The target is glia maturation factor: MSDSLVVCEVDPELKEKLRKFRFRKETDNAAIIMKVDKDRQMVVLEEEFQNISPDELKMELPERQPRFVVYSYKYVHDDGRVSYPLCFIFSSPVGCKPEQQMMYAGSKNRLVQTAELTKVFEIRTTDDLTEAWLQEKLAFFR

The starting design is a 75-residue minibinder: SEELRRGIRETEEKQEIGIEIYFKLVDILQAAKDQGASPERKEFVQSKLRTIYRTNLSLDAIVDALEAMLAAANQ

Structure prediction before any mutation:
Amino acid sequence: MSDSLVVCEVDPELKEKLRKFRFRKETDNAAIIMKVDKDRQMVVLEEEFQNISPDELKMELPERQPRFVVYSYKYVHDDGRVSYPLCFIFSSPVGCKPEQQMMYAGSKNRLVQTAELTKVFEIRTTDDLTEAWLQEKLAFFR
Amino acid sequence: SEELRRGIRETEEKQEIGIEIYFKLVDILQAAKDQGASPERKEFVQSKLRTIYRTNLSLDAIVDALEAMLAAANQ
Repeated sequence: MSDSLVVCEVDPELKEKLRKFRFRKETDNAAIIMKVDKDRQMVVLEEEFQNISPDELKMELPERQPRFVVYSYKYVHDDGRVSYPLCFIFSSPVGCKPEQQMMYAGSKNRLVQTAELTKVFEIRTTDDLTEAWLQEKLAFFR
Repeated sequence: SEELRRGIRETEEKQEIGIEIYFKLVDILQAAKDQGASPERKEFVQSKLRTIYRTNLSLDAIVDALEAMLAAANQ
């Protein structure tokens, strides 16, 4: 943005991956981990996962650097109905460099808009990402 | 020494408070955009974010942003 607040664009290749991910038909848990590439001023794909639990996903996140995640999670509702909500997770661990945290925060909303997602969550430690936590957050959306 | 350790902890705590404030200001800017707020209102918030970013989360910039937001709010 020309008024000097850095907002990273979404890498076109990542944009296409997010589009395909949103329309995936598979019923396993799957994730995309994204990062800010400071030199390119872009949000880029870091890694993709299939068949990954919340606890396994937690282990893939750096404890001292921010990341963005899109997670397709198989959610069983109280009445037995099954859905596959797409969850956007902003991991911004305490103790990260302020510049990194601010750059990620400033870029989050454009990424969320590009991914066309509405379930947006934030964690301030990777330890917060648990199945119980995710189920609690998703129960709010019924 | 204990004084240096205490100074490190206090600095880290202030930094985290500033980060939380920064995240809230980003959310405020987004809400203003979603609500179709005036360009002047959006620039008001954006200029505070810009200063905080450029000063690497300086305490002065954080306090200035908070005071400006409070002054703009009507009771």

The site centres on the target helix running from Pro98 past Met102 and Ala105 to Lys108 and Asn109. Target Phe90, Ser92, Val94, Glu122 and Arg124 lie to one side, and the target's N-terminal segment, including Asp3 and Leu5, to the other. The binder meets this surface with helices 1 and 2.

Every structure and effect described here comes from computation, not experiment. Each variant makes replacements in the best binder so far, called the parent. Residues belong to the binder unless marked as the target's.

## Variant 1

What happens with Asp27 to Pro and Leu57 to Tyr?

Prediction: The variant greatly underperforms in silico. In the parent, Asp27 pairs with target Lys108, and Leu57 touches target Pro98 and Met102. No reliable complex emerges, possibly because proline disrupts helix 1.

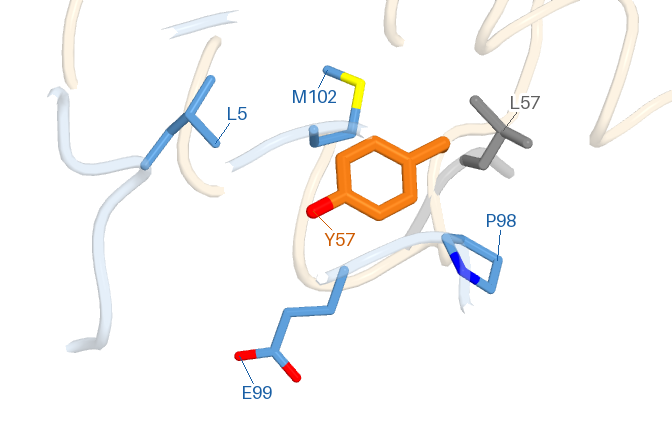
Leu57 to Tyr near target Pro98 and Met102, with the old side chain gray, the new orange and target residues blue. The close-ups each come from a single predicted structure, whose polar contacts are dashed; the description keeps to bonds found in a majority of the models.

## Variant 2

How do Glu20 to Gln and Asp27 to Glu fare?

Prediction: Together they outperform the parent in silico and are carried forward. Gln20 gives up a salt bridge to target Arg124. The longer Glu27 keeps the bridge to target Lys108 and adds a hydrogen bond to target Asn109, which may compensate.

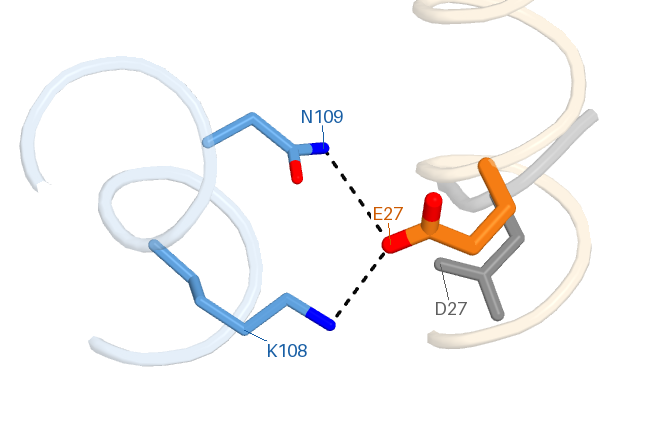
Asp27 to Glu beside target Lys108 and Asn109.

## Variant 3

What follows from Thr11 to Ile and Tyr22 to Phe?

Prediction: This variant outperforms in silico and becomes the parent. Position 11 makes no lasting target contact either way. Phe22 retains target Met102 and Ala105 and adds target Leu5, suggesting that this nonpolar patch suits a ring without a hydroxyl. On helix 2, Asn56 gains target Met102, while Leu57 shifts to target Asp3 and Glu99.

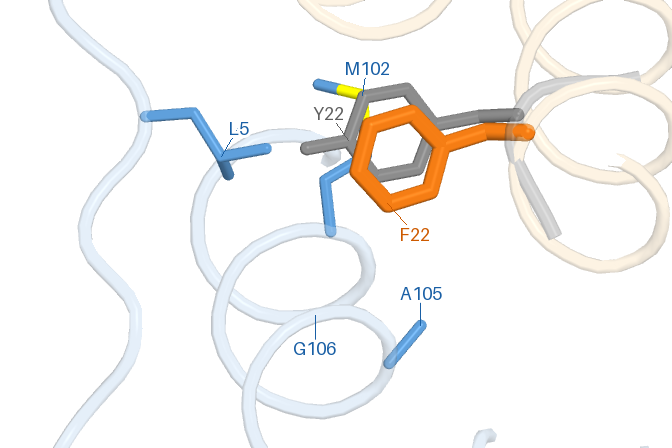
Tyr22 to Phe among target Leu5, Met102 and Ala105.

## Variant 4

What about Phe23 to Trp and Arg54 to His?

Prediction: The pair underperforms by a wide margin in silico. Phe23 nestles among target Phe90, Ser92, Gln101, Ala105, Glu122 and Arg124. Trp23 loses target Gln101, and Glu16 loses target Val94, perhaps because the larger ring displaces helix 1. Position 54 stays peripheral.

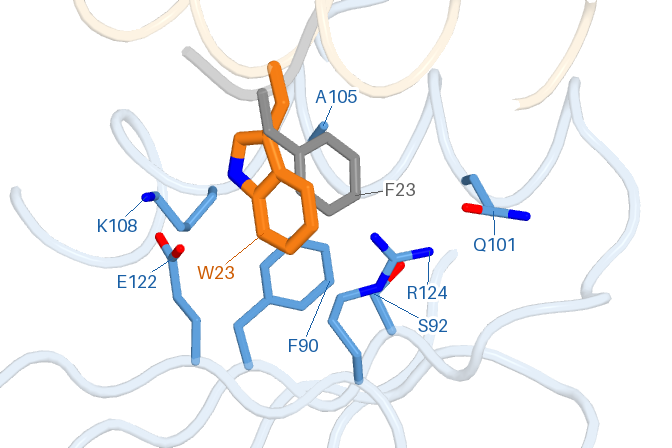
Phe23 to Trp among target Phe90, Gln101 and Arg124.

## Variant 5

How does the binder respond to Tyr53 to Trp and Asp60 to Trp?

Prediction: It underperforms in silico. Trp53 reaches target Met103 but loses the target's N-terminal segment and the hydrogen bond to target Glu99. Trp60 touches target Lys97 without the former salt bridge. Added bulk on helix 2 apparently cannot replace these polar interactions.

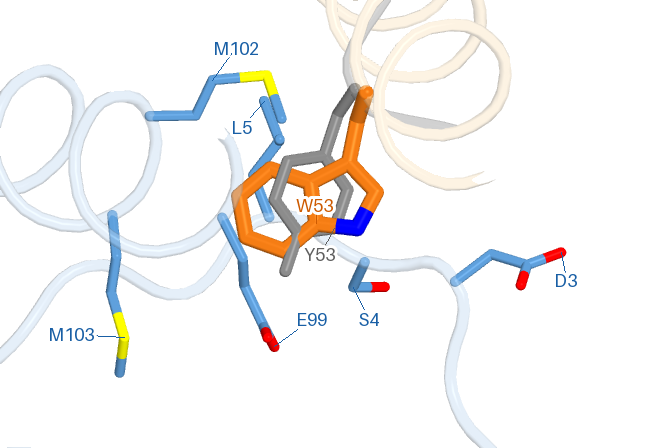
Tyr53 to Trp near target Asp3, Glu99 and Met103.

## Variant 6

What comes of Phe22 to Leu and Tyr53 to Ala?

Prediction: In silico, the variant underperforms severely. Both parent rings contact target Leu5 and Met102. With smaller side chains the binder has no dependable placement, plausibly because that patch is left uncovered.

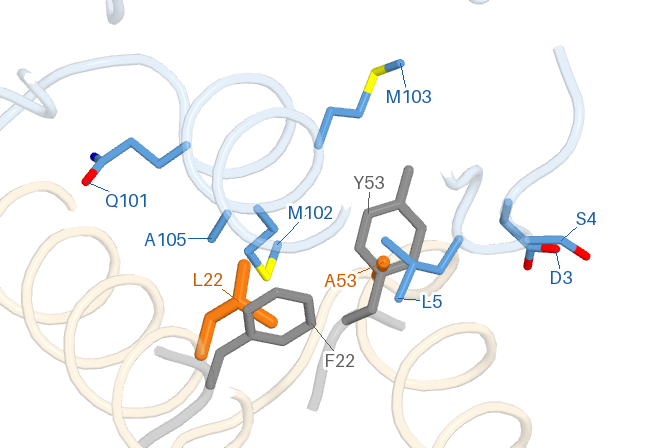
Phe22 to Leu and Tyr53 to Ala, overlaid on the parent's pose, near target Leu5 and Met102.

## Variant 7

Where do Glu16 to Asn and Tyr53 to Phe lead?

Prediction: They lead to a design that greatly underperforms in silico. Its docking is uncertain. Asn16 lacks the charge that pairs with target Arg124, and Phe53 lacks the hydroxyl that bonds to target Glu99. Either loss could matter.

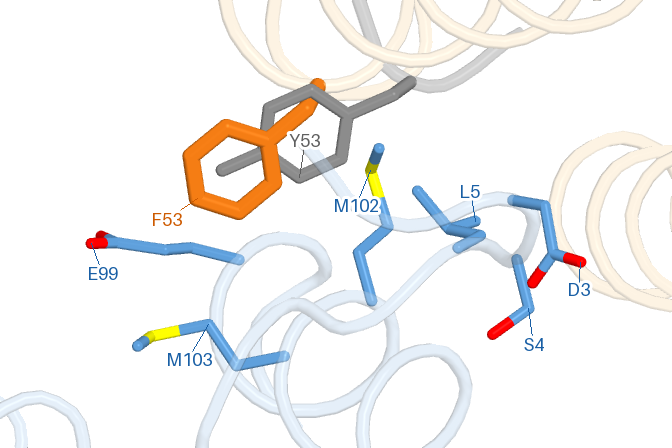
Tyr53 to Phe near target Glu99 and Met102.

## Variant 8

What is the effect of Phe22 to His and Phe23 to Val?

Prediction: The result underperforms heavily in silico, with no convincing bound arrangement. Histidine brings polarity toward target Leu5 and Met102, while valine is probably too short to span target Phe90 and Ala105 as Phe23 does.

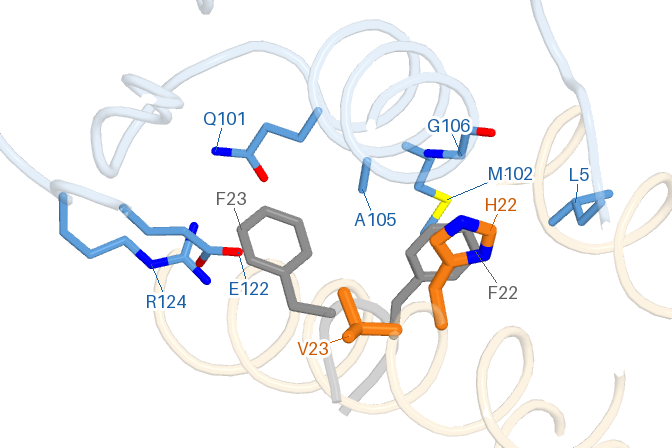
Phe22 to His and Phe23 to Val near target Leu5, Met102 and Ala105.

## Variant 9

How do Val26 to Ile and Glu27 to Met compare with the parent?

Prediction: They underperform it substantially in silico. Val26 rests on target Ala105, which Ile26 only grazes, and neutral Met27 loses the salt bridge to target Lys108. Phe23 also loses target Ser92 and Gln101, suggesting that helix 1 sits less snugly.

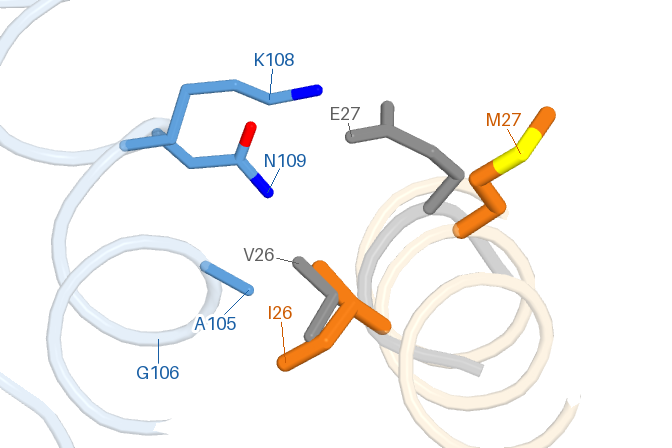
Val26 to Ile and Glu27 to Met beside target Ala105 and Lys108.

## Variant 10

What happens with Glu16 to Pro and Asp64 to His?

Prediction: This combination underperforms sharply in silico and cannot be placed reliably. It removes the acids that pair with target Arg124 and Lys97, and proline may also distort helix 1.

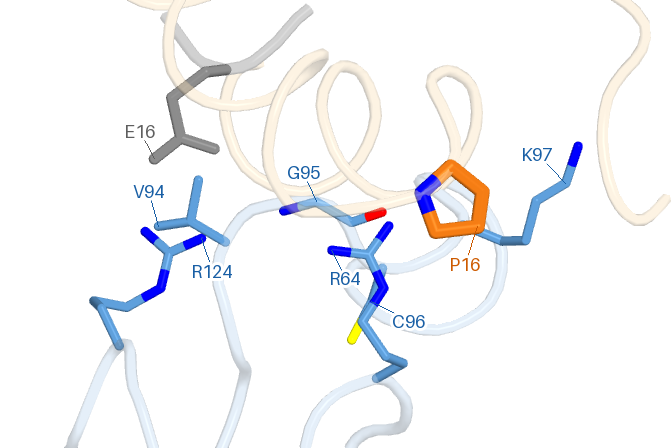
Glu16 to Pro, overlaid on the parent's pose, near target Val94 and Arg124.

## Variant 11

What about Gln15 to Ile and Glu27 to Asp?

Prediction: The variant outperforms in silico, so both replacements are kept. Ile15 lies against target Pro98, which Gln15 only brushes, and Asp27 preserves the salt bridge to target Lys108. Ile19 and Leu57 gain target Met102, although Tyr53 loses target Glu99. Better nonpolar packing is a plausible explanation.

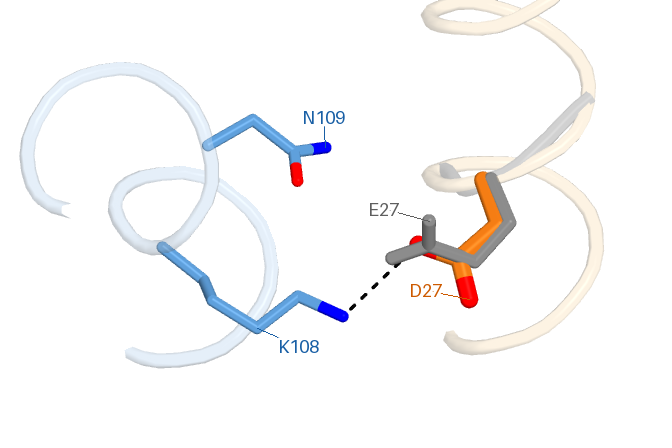
Glu27 to Asp beside target Lys108 and Asn109.

## Variant 12

How do Asp27 to Asn and Gln30 to Leu fare?

Prediction: In silico, they underperform. Leu30 still touches target Asn109, but Asn27 forfeits the salt bridge to target Lys108, and Val26 leaves target Ala105. Since asparagine resembles aspartate in size, the missing charge is a likely contributor.

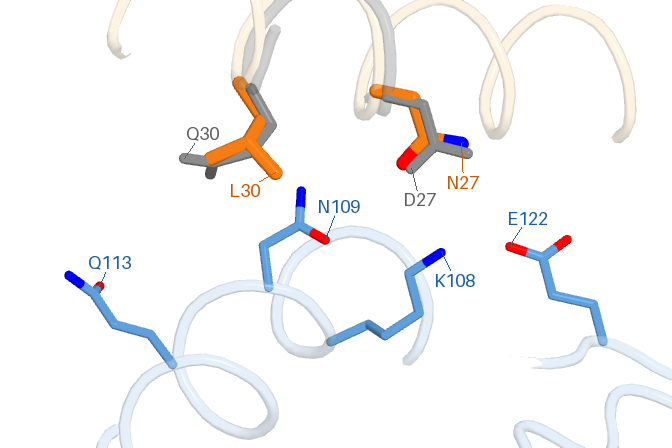
Asp27 to Asn and Gln30 to Leu near target Lys108 and Asn109.

## Variant 13

What follows from Ile15 to Phe and Asp34 to Leu?

Prediction: The design greatly underperforms in silico. Phe15 still meets target Pro98, while Leu34 loses a marginal contact with target Gln113. Glu16, Ile19 and Phe23 lose target Val94, Met102 and Arg124 respectively, hinting at a shift in helix 1.

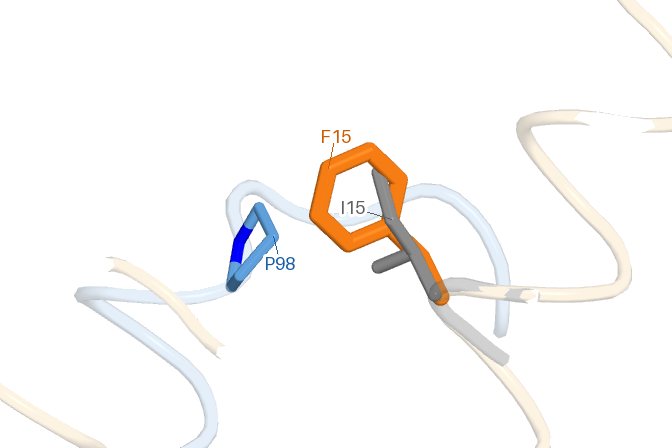
Ile15 to Phe beside target Pro98.

## Variant 14

What comes of Glu16 to Tyr and Asn56 to Arg?

Prediction: These underperform by a large margin in silico, leaving no trustworthy complex. Tyrosine cannot reproduce the salt bridge to target Arg124, and arginine may fit poorly where Asn56 touches nonpolar target Met102.

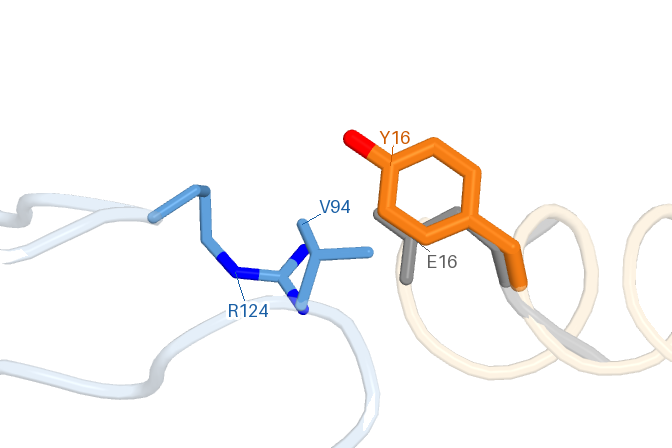
Glu16 to Tyr, overlaid on the parent's pose, near target Val94 and Arg124.

## Variant 15

Where do Ile15 to Val and Asn56 to Ile lead?

Prediction: The variant roughly matches the parent in silico and is not kept. Val15 retains target Pro98 and Ile56 retains target Met102, so both positions seem to allow some variety.

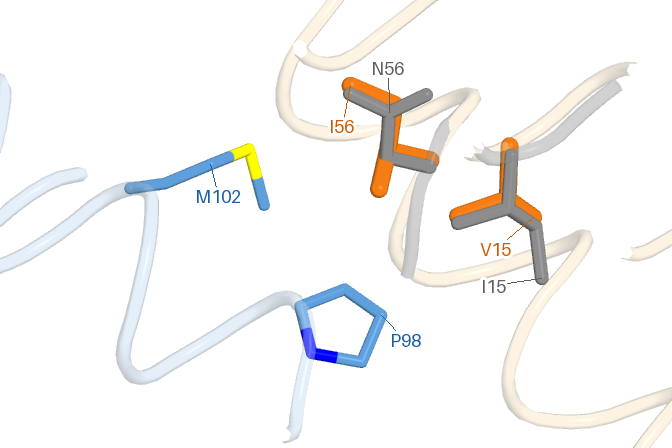
Ile15 to Val and Asn56 to Ile beside target Pro98 and Met102.

## Variant 16

What is the effect of Tyr53 to Arg and Asn56 to Leu?

Prediction: Performance is about level in silico, and the parent stays. Both positions still touch target Met102. Arg53 forms a salt bridge with target Glu99, which may offset losing the target's N-terminal segment and some helix 1 packing.

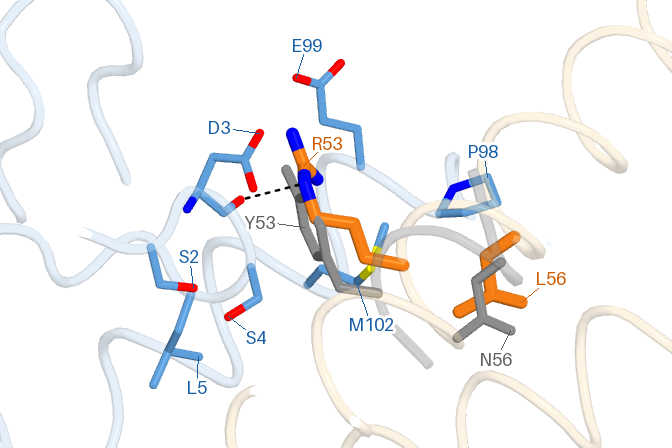
Tyr53 to Arg and Asn56 to Leu near target Glu99 and Met102.

## Variant 17

How does the binder respond to Ile15 to Leu and Arg54 to Pro?

Prediction: It underperforms severely in silico, and its position on the target is unresolved. Arg54 only skims target Asp3, so proline may act by disturbing helix 2. A poorer fit of Leu15 against target Pro98 is also possible.

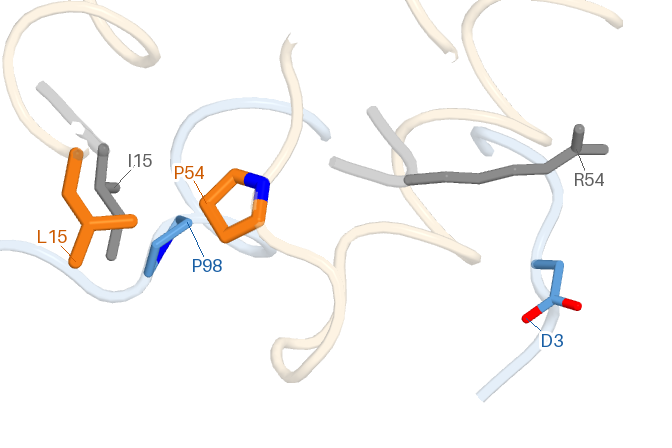
Ile15 to Leu and Arg54 to Pro, overlaid on the parent's pose, near target Asp3 and Pro98.

## Variant 18

What happens with Phe22 to Tyr and Phe23 to Arg?

Prediction: This pair underperforms in silico. Tyr22 loses target Leu5 and Ala105. Arg23 trades broad packing for a hydrogen bond to target Ser92 and a salt bridge to target Glu122, but nearby target Arg124 may repel it. Asp27 also separates from target Lys108.

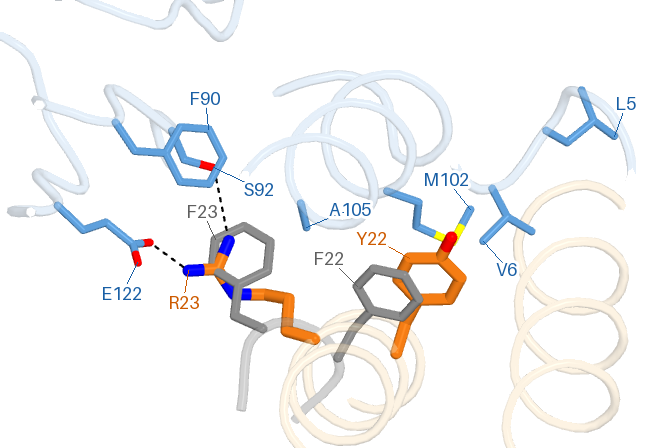
Phe22 to Tyr and Phe23 to Arg near target Ser92, Met102 and Glu122.

## Variant 19

What about Asn56 to Leu and Glu67 to Lys?

Prediction: The variant is on a par with the parent in silico and is not adopted. Position 56 keeps target Met102, although Ile19 loses it. Position 67 has no persistent target contact with either charge.

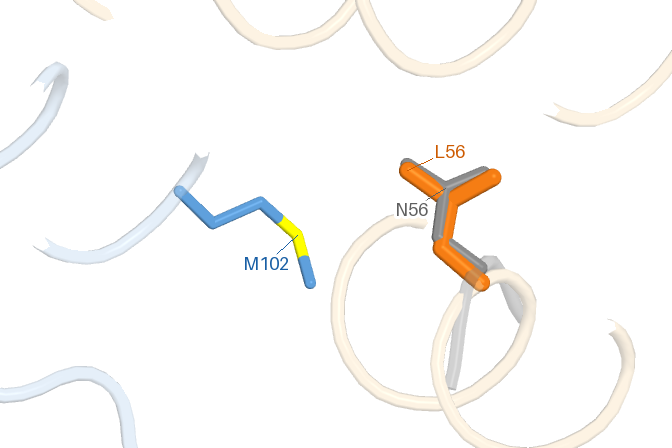
Asn56 to Leu beside target Met102.

## What the target wants

The best design is variant 11, which far outperforms the start in silico: SEELRRGIREIEEKIEIGIQIFFKLVDILQAAKDQGASPERKEFVQSKLRTIYRTNLSLDAIVDALEAMLAAANQ

Its confidently modelled complex carries Thr11 to Ile, Gln15 to Ile, Glu20 to Gln and Tyr22 to Phe, with position 27 back at Asp. Because replacements come in pairs, their individual roles remain inferences.

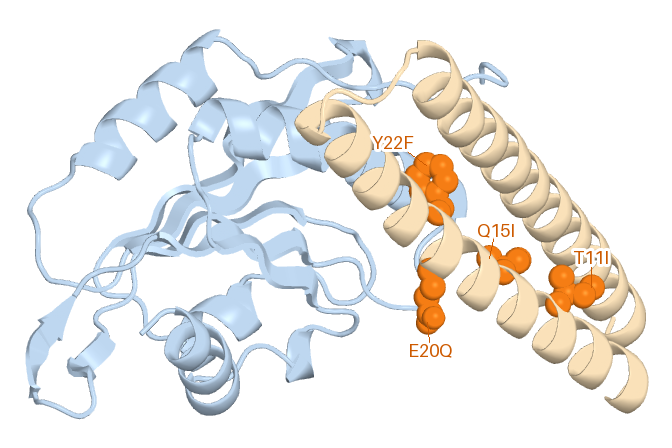
The final complex, with the target pale blue, the binder pale orange and side chains that differ from the start as orange spheres.

The predictions favor a nonpolar core on helix 1: Phe23 between target Phe90 and Ala105, Phe22 against target Leu5 and Met102, and Val26 on target Ala105. Ile19 and a branched Ile or Val at position 15 cover target Pro98. On helix 2, Tyr53, Asn56 and Leu57 surround target Met102. Position 56 also appears to accept Ile or Leu, and Arg53 is tolerated alongside Leu56.

Around this core, the predictions favor acids facing the target's basic residues: Glu16 for target Arg124, Asp or Glu at 27 for target Lys108, and Asp60 and Asp64 for target Lys97. They disfavor designs that remove these charges, put proline in either helix, replace Phe22 or Phe23, or introduce bulkier rings at positions 15, 53 or 60.